# Antibody substitutions against a Periweissella cysteine desulfurase

The target is cysteine desulfurase from Periweissella.

Target sequence: MAFDKQVQLLGDTDTYSVHPSIKKYSLMDTGFIQQNSGAYQLMRQLEPNKAFNASFKLKIVFAQDLSGFKMKTVNALGNTVINIFTHKNSEVLTQQFHFYIQELVDREILVKD

Starting antibody Fv, numbered sequentially along each chain: VH: QVQLQESGPGLVKPSETLSLTCTVSGFSVGKYRNHWVRQAPGKGLEWLGVISFFGKTSYNTPFTSRLTISVDTSKNQFSLKLSSVTAADTAVYYCAREDNSGLDHWGQGTLVTVSS VL: EIVLTQSPDFQSVTPKEKVTITCRASQSVSFDLHWYQQKPDQSPKLLIKHASTLLSGIPSRFSGSGSGTDFTLTINSLEAEDAATYYCQQDKDLPFTFGQGTKLEIK

Every structure and binding outcome here comes from computation, and none from experiment.

## The VH loops around target D29 and R107

Trial 1. How does VH N100H change binding to the target?

Result: It sharply erodes predicted binding. In CDR-H3, VH N100 hydrogen-bonds to the backbone of target D106 and rests against target R107 and E108. With histidine, no reliable pose emerges, perhaps because the ring fits poorly there. The starting design remains the parent sequence, the best so far, on which each trial is built and judged.

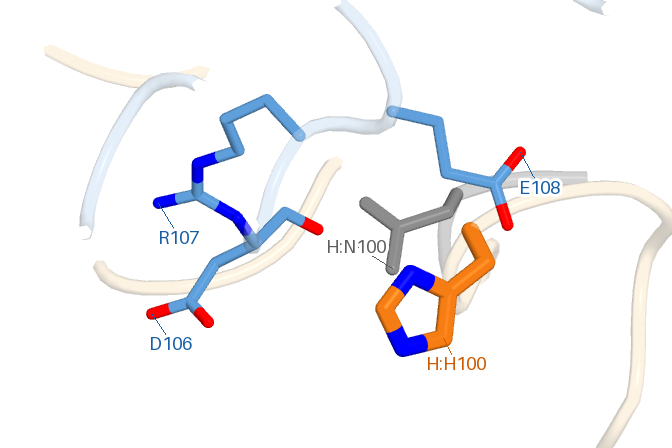
VH N100H overlaid on the parent pose near target D106, R107 and E108, with the old side chain gray, the new one orange and target residues blue. Throughout, dashed lines are the polar contacts of just the one model drawn; the text follows the consensus of the predictions, so the two can differ.

Trial 2. What is VH R33D likely to do to binding?

Result: It is predicted to diminish it greatly and is dropped. VH R33, in CDR-H1, lies against target Y25, hydrogen-bonds to target S26 and forms a salt bridge with target D29. The variant cannot be placed with confidence, plausibly because aspartate turns that attraction into repulsion.

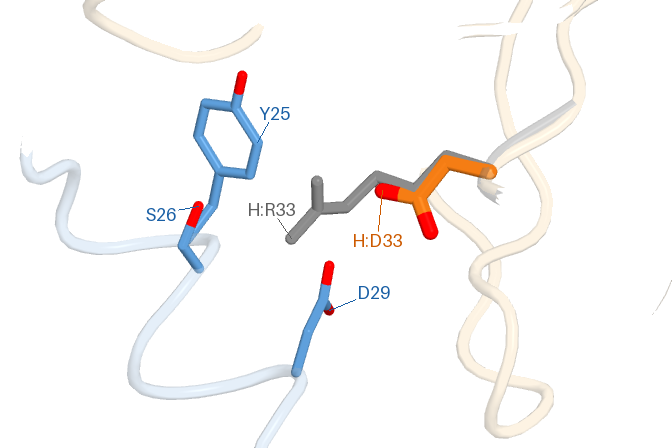
VH R33D overlaid on the parent pose, with target Y25, S26 and D29.

Trial 3. How would you characterise the impact of VH R33Y on the bound state?

Result: The modelled bound state is strongly destabilised, so arginine stays. No dependable pose is found. Like aspartate, tyrosine cannot form a salt bridge with target D29, which suggests that the positive charge matters.

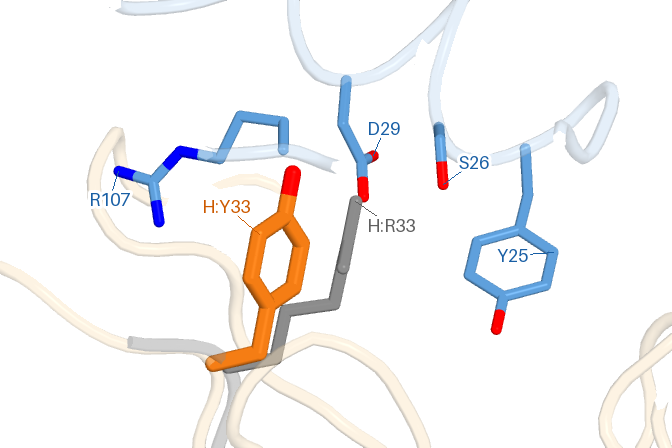
VH R33Y overlaid on the parent pose, with target Y25, S26, D29 and R107.

Trial 4. How does VH F53Y alter binding?

Result: It leaves predicted binding about as is and is not adopted. At this CDR-H2 position, either ring sits against target D29 and R107, so the added hydroxyl appears tolerated but unhelpful.

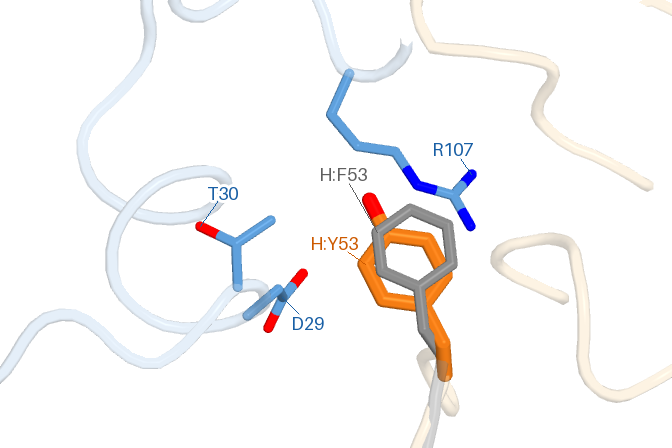
VH F53Y beside target D29, T30 and R107.

Trial 5. What is VH S52H likely to do?

Result: It is expected to diminish binding severely, and serine stays. VH S52, in CDR-H2, hydrogen-bonds to target D29, whereas the variant has no trustworthy pose. There may be room only for a small side chain.

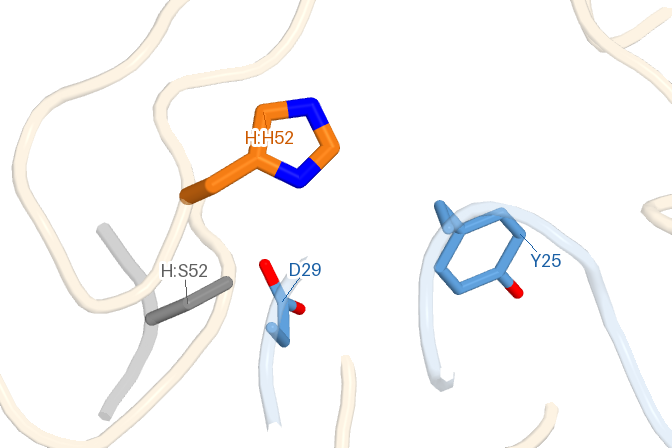
VH S52H beside target Y25 and D29.

Trial 6. How does VH F53I affect the bound state?

Result: The computed bound state is greatly destabilised, and the substitution is discarded. Phenylalanine lies against target D29 and R107, while isoleucine yields no convincing pose. A branched side chain probably cannot stand in for the flat ring.

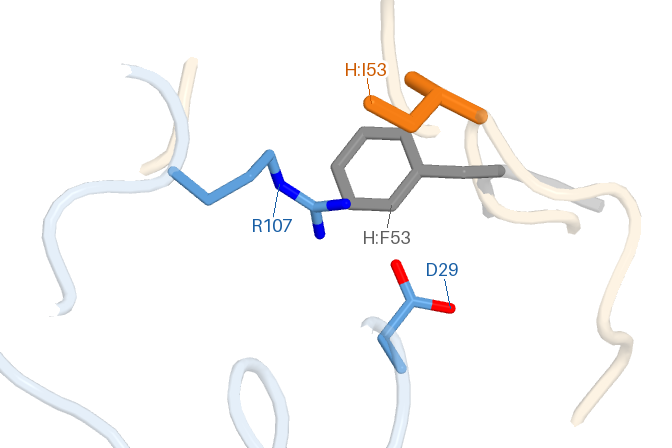
VH F53I beside target D29 and R107.

## CDR-H2 and CDR-H3 along the target helices

Trial 7. How does VH F54Y change binding?

Result: It boosts predicted binding and joins the parent sequence. VH F54, in CDR-H2, only grazes target D29 and E103. Tyrosine settles against target E103 and hydrogen-bonds to it, a hydroxyl being a good donor for a carboxylate. This apparently outweighs the loss of hydrogen bonds from VH S101 to target K23 and E108.

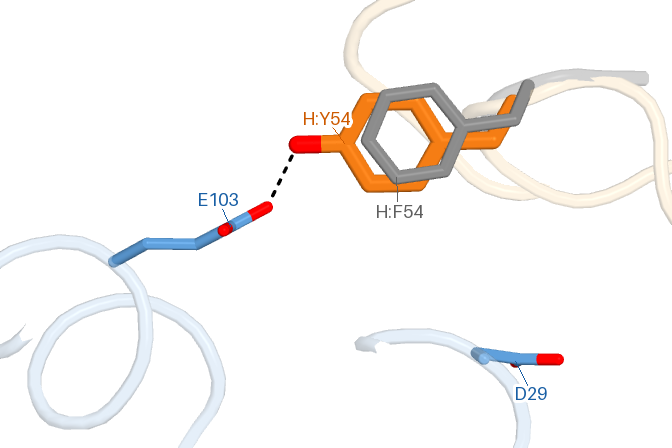
VH F54Y beside target D29 and E103.

Trial 8. What is the likely effect of VH F53L?

Result: Predicted binding diminishes, so phenylalanine stays. In the current parent sequence, the ring touches target D29, T30 and R107, and leucine keeps only R107. New contacts appear nearby, including VH Y54 against target T30 and a hydrogen bond from VH N100 to target R107, but they seem not to make up for the ring's broad surface.

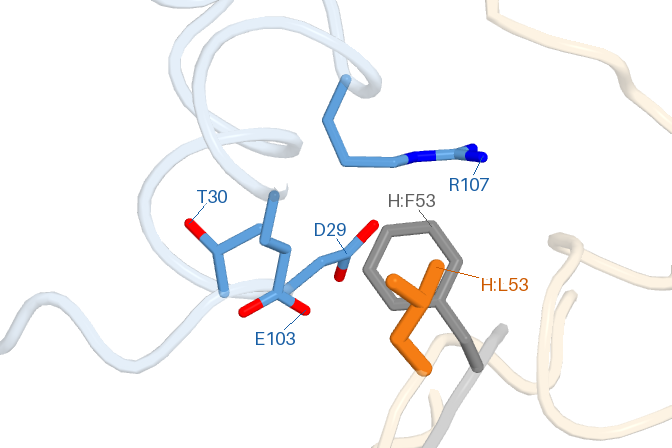
VH F53L among target D29, T30, E103 and R107.

Trial 9. With VH Y54 in place, what impact does VH N100H have on the bound state?

Result: The modelled bound state is destabilised, and histidine is rejected. It retains the hydrogen bond to the target D106 backbone and the contact with target E108. However, it loses the contact with target R107 and a backbone hydrogen bond that VH N100 makes to target K23 in this parent sequence. Either loss may contribute.

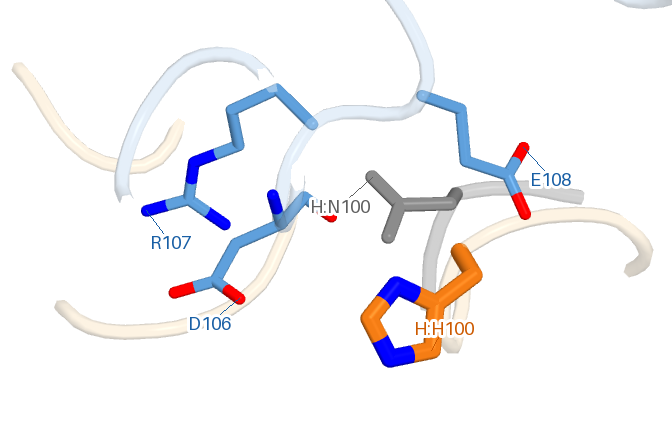
VH N100H beside target D106, R107 and E108.

Trial 10. How does VH K56I change binding?

Result: Predicted binding stays much the same, and lysine is kept. VH K56, in CDR-H2, merely brushes target M28 and D29. Isoleucine rests on target D29, but VH F53 loses its packing against target T30, as does VH Y54 against target E103. The gain and losses may cancel.

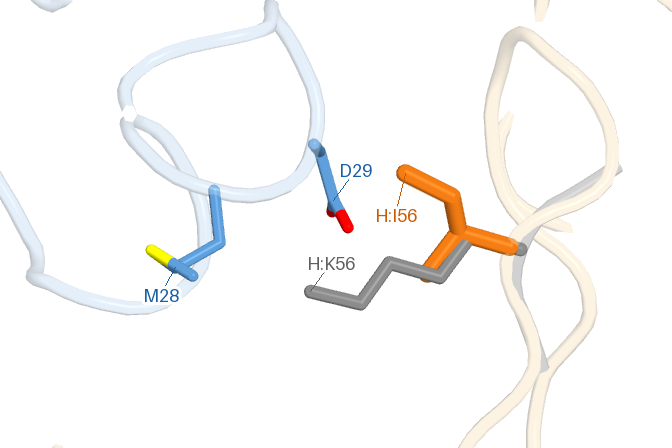
VH K56I beside target M28 and D29.

Trial 11. What is VH N100S likely to do to binding?

Result: It is expected to diminish it and is set aside. Serine holds on to the target D106 backbone and E108, but gives up this position's contacts with target R107 and K23. VH S101 recovers its hydrogen bonds to target K23 and E108, and VH S52 gains packing against target D29, apparently without compensating. Since serine is small, bulk alone cannot explain this position's sensitivity.

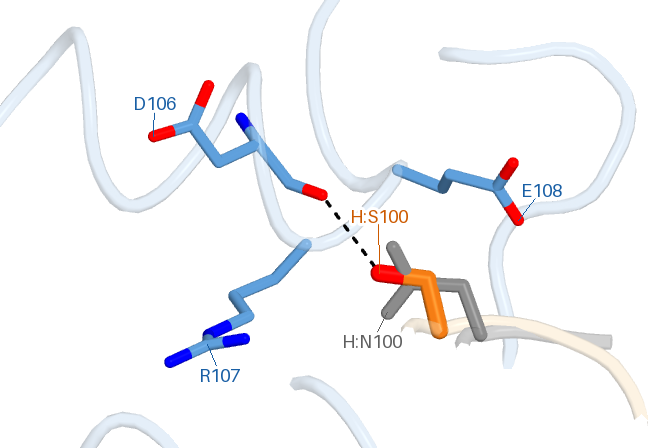
VH N100S beside target D106, R107 and E108.

## CDR-H3 and the VL loops around target S21, Y25 and E108

Trial 12. How would you describe the impact of VH E98Q on the bound state?

Result: The modelled bound state is stabilised, and the substitution is carried forward. VH E98, in CDR-H3, hardly meets target Y25, whereas glutamine hydrogen-bonds to it. VH S101 also regains its hydrogen bond to target K23. A neutral amide can both donate and accept hydrogen bonds, and is probably easier to bury here than a charge.

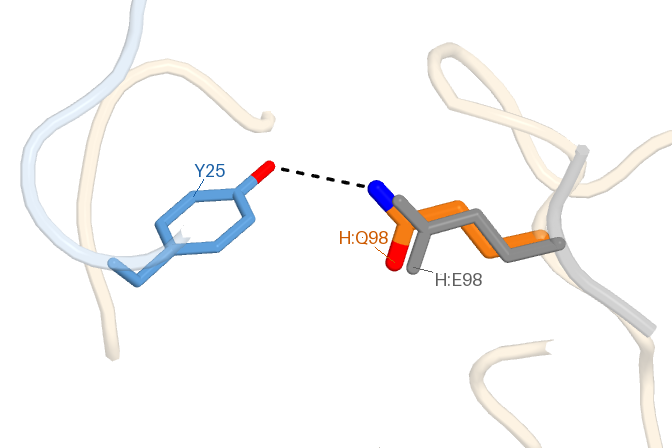
VH E98Q beside target Y25.

Trial 13. With VH Q98 also present, how does VH N100H change binding?

Result: It erodes predicted binding, so asparagine remains. Histidine again preserves the contacts with target D106 and E108 but not R107, and VH F53 loses touch with target T30. The ring seems to suit this parent sequence poorly too.

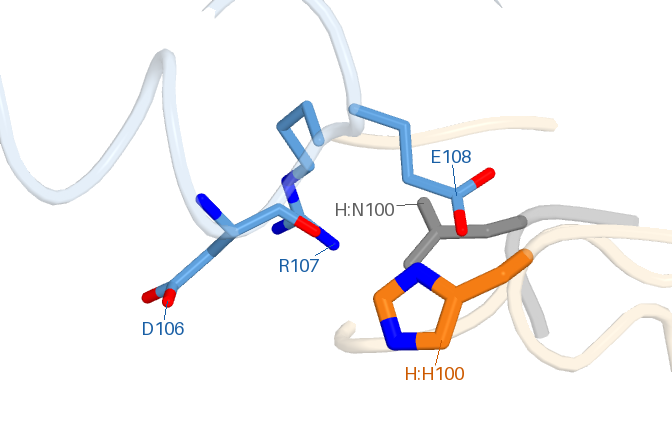
VH N100H with target D106, R107 and E108.

Trial 14. What is VL H50L likely to do to binding?

Result: Little or nothing, according to the prediction, and histidine is kept. VL H50, in CDR-L2, hydrogen-bonds to target S21, while leucine makes no lasting contact. That bond therefore appears dispensable.

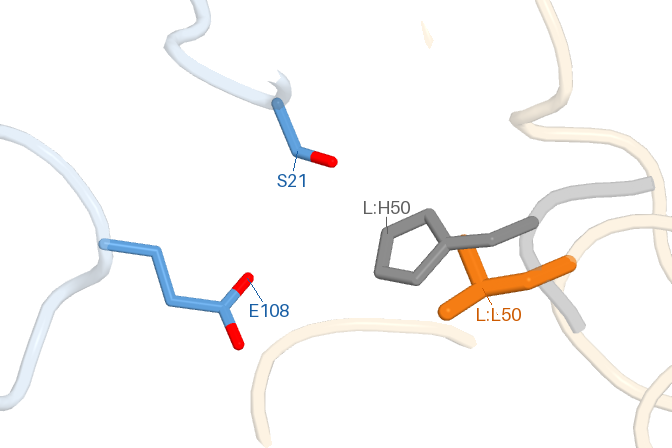
VL H50L with target S21 and E108.

Trial 15. How does VH N100D affect the bound state?

Result: The computed bound state is destabilised, and the parent sequence stands. Aspartate resembles asparagine in shape but lacks its side-chain donor. It loses the hydrogen bond to the target D106 backbone and the contact with target R107, and sits against target E108, where like charges probably repel. Elsewhere, VL D91 gains packing against target K23, while VH F53 parts from target T30.

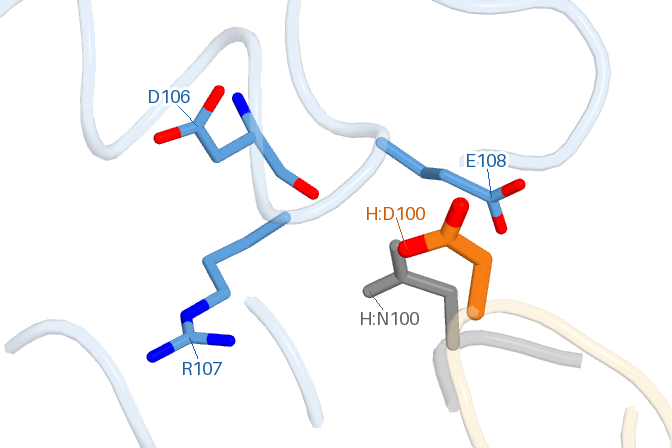
VH N100D beside target D106, R107 and E108.

Trial 16. How does VH N100Q alter binding?

Result: It erodes predicted binding and is not kept. Glutamine still bonds to the target D106 backbone and touches target E108, but loses target R107. The hydrogen bond from VH Q98 to target Y25 also disappears, although VL D32 gains one to target S21. The amide's reach seems to matter as well as its chemistry.

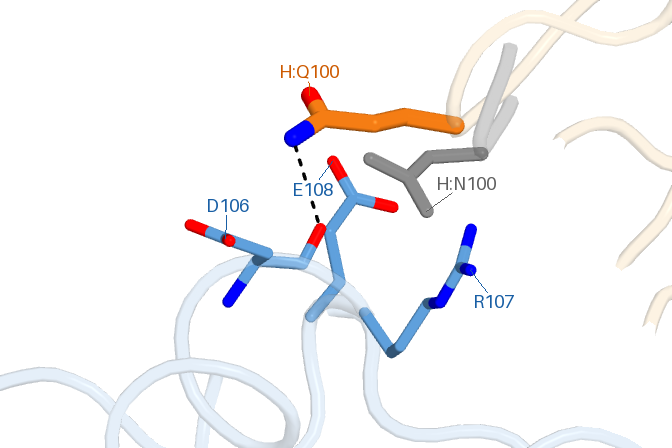
VH N100Q beside target D106, R107 and E108.

Trial 17. What would you expect from VL D93Y?

Result: Essentially no change in predicted binding, so aspartate stays. Neither residue at this CDR-L3 position touches the target consistently, which likely explains the indifference.

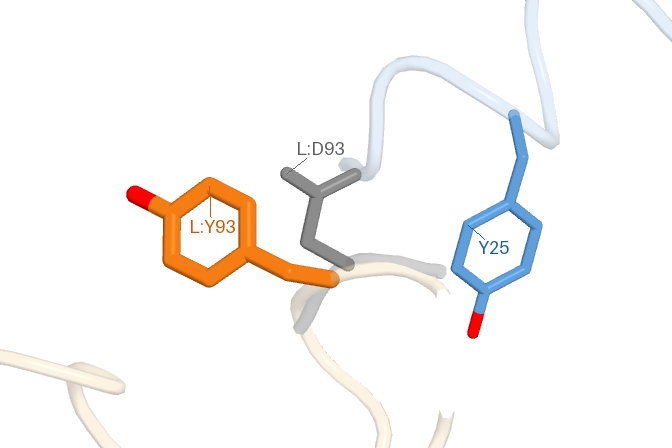
VL D93Y with target Y25.

## CDR-H2 beside target M28

Trial 18. How would you characterise the impact of VH K56W on the bound state?

Result: The modelled bound state is stabilised, and tryptophan enters the parent sequence. Where lysine only skims target M28 and D29, the broad indole lies against both. Covering the hydrophobic methionine may be what separates it from isoleucine, which packs only against target D29. VH N100 loses its packing against target R107 here, so that contact alone is unlikely to explain the preference for asparagine.

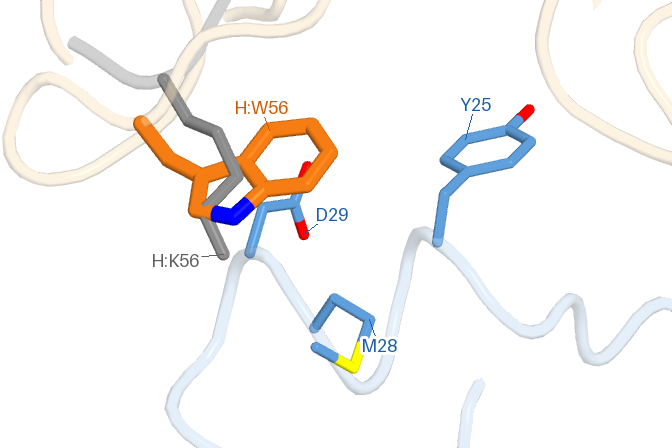
VH K56W beside target Y25, M28 and D29.

## The whole interface

The best design overall carries VH F54Y, E98Q and K56W, and is predicted to bind far better than the starting design.

Its sequence: VH: QVQLQESGPGLVKPSETLSLTCTVSGFSVGKYRNHWVRQAPGKGLEWLGVISFYGWTSYNTPFTSRLTISVDTSKNQFSLKLSSVTAADTAVYYCARQDNSGLDHWGQGTLVTVSS VL: EIVLTQSPDFQSVTPKEKVTITCRASQSVSFDLHWYQQKPDQSPKLLIKHASTLLSGIPSRFSGSGSGTDFTLTINSLEAEDAATYYCQQDKDLPFTFGQGTKLEIK

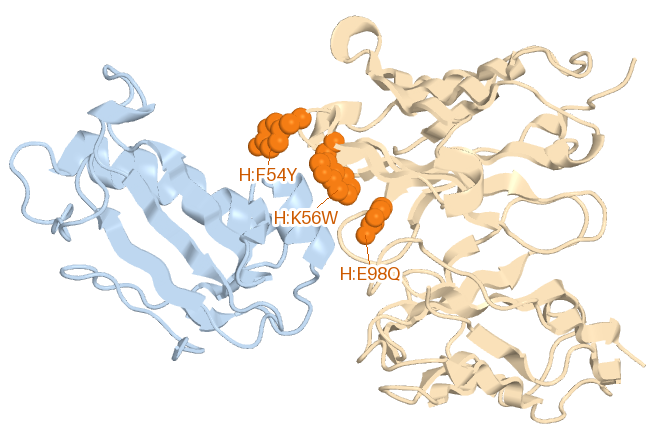
The final complex, with the target pale blue, the binder pale orange and side chains that differ from the start as orange spheres.

The predictions favor a binder that surrounds target D29 with a positive arginine at VH 33, a small hydrogen-bonding serine at VH 52, and aromatic rings at VH 53 and VH 56, the latter also covering target M28. They also favor neutral hydrogen-bonding side chains: VH Y54 for target E103, VH Q98 for target Y25, and VH N100 for the backbone of target D106.

In the modelled complex, acidic VL D32 and D91 pair with target K23, hydrophobic VL L94 and F96 lie against target Y25, and the VH K31 backbone bonds to target R107, though no trial tests these positions. VL 50 and VL 93 each tolerate the substitution tried.

The predictions argue against removing the positive charge at VH 33, putting a bulky ring at VH 52, using branched aliphatic side chains at VH 53, or replacing VH N100 with something larger, smaller or acidic.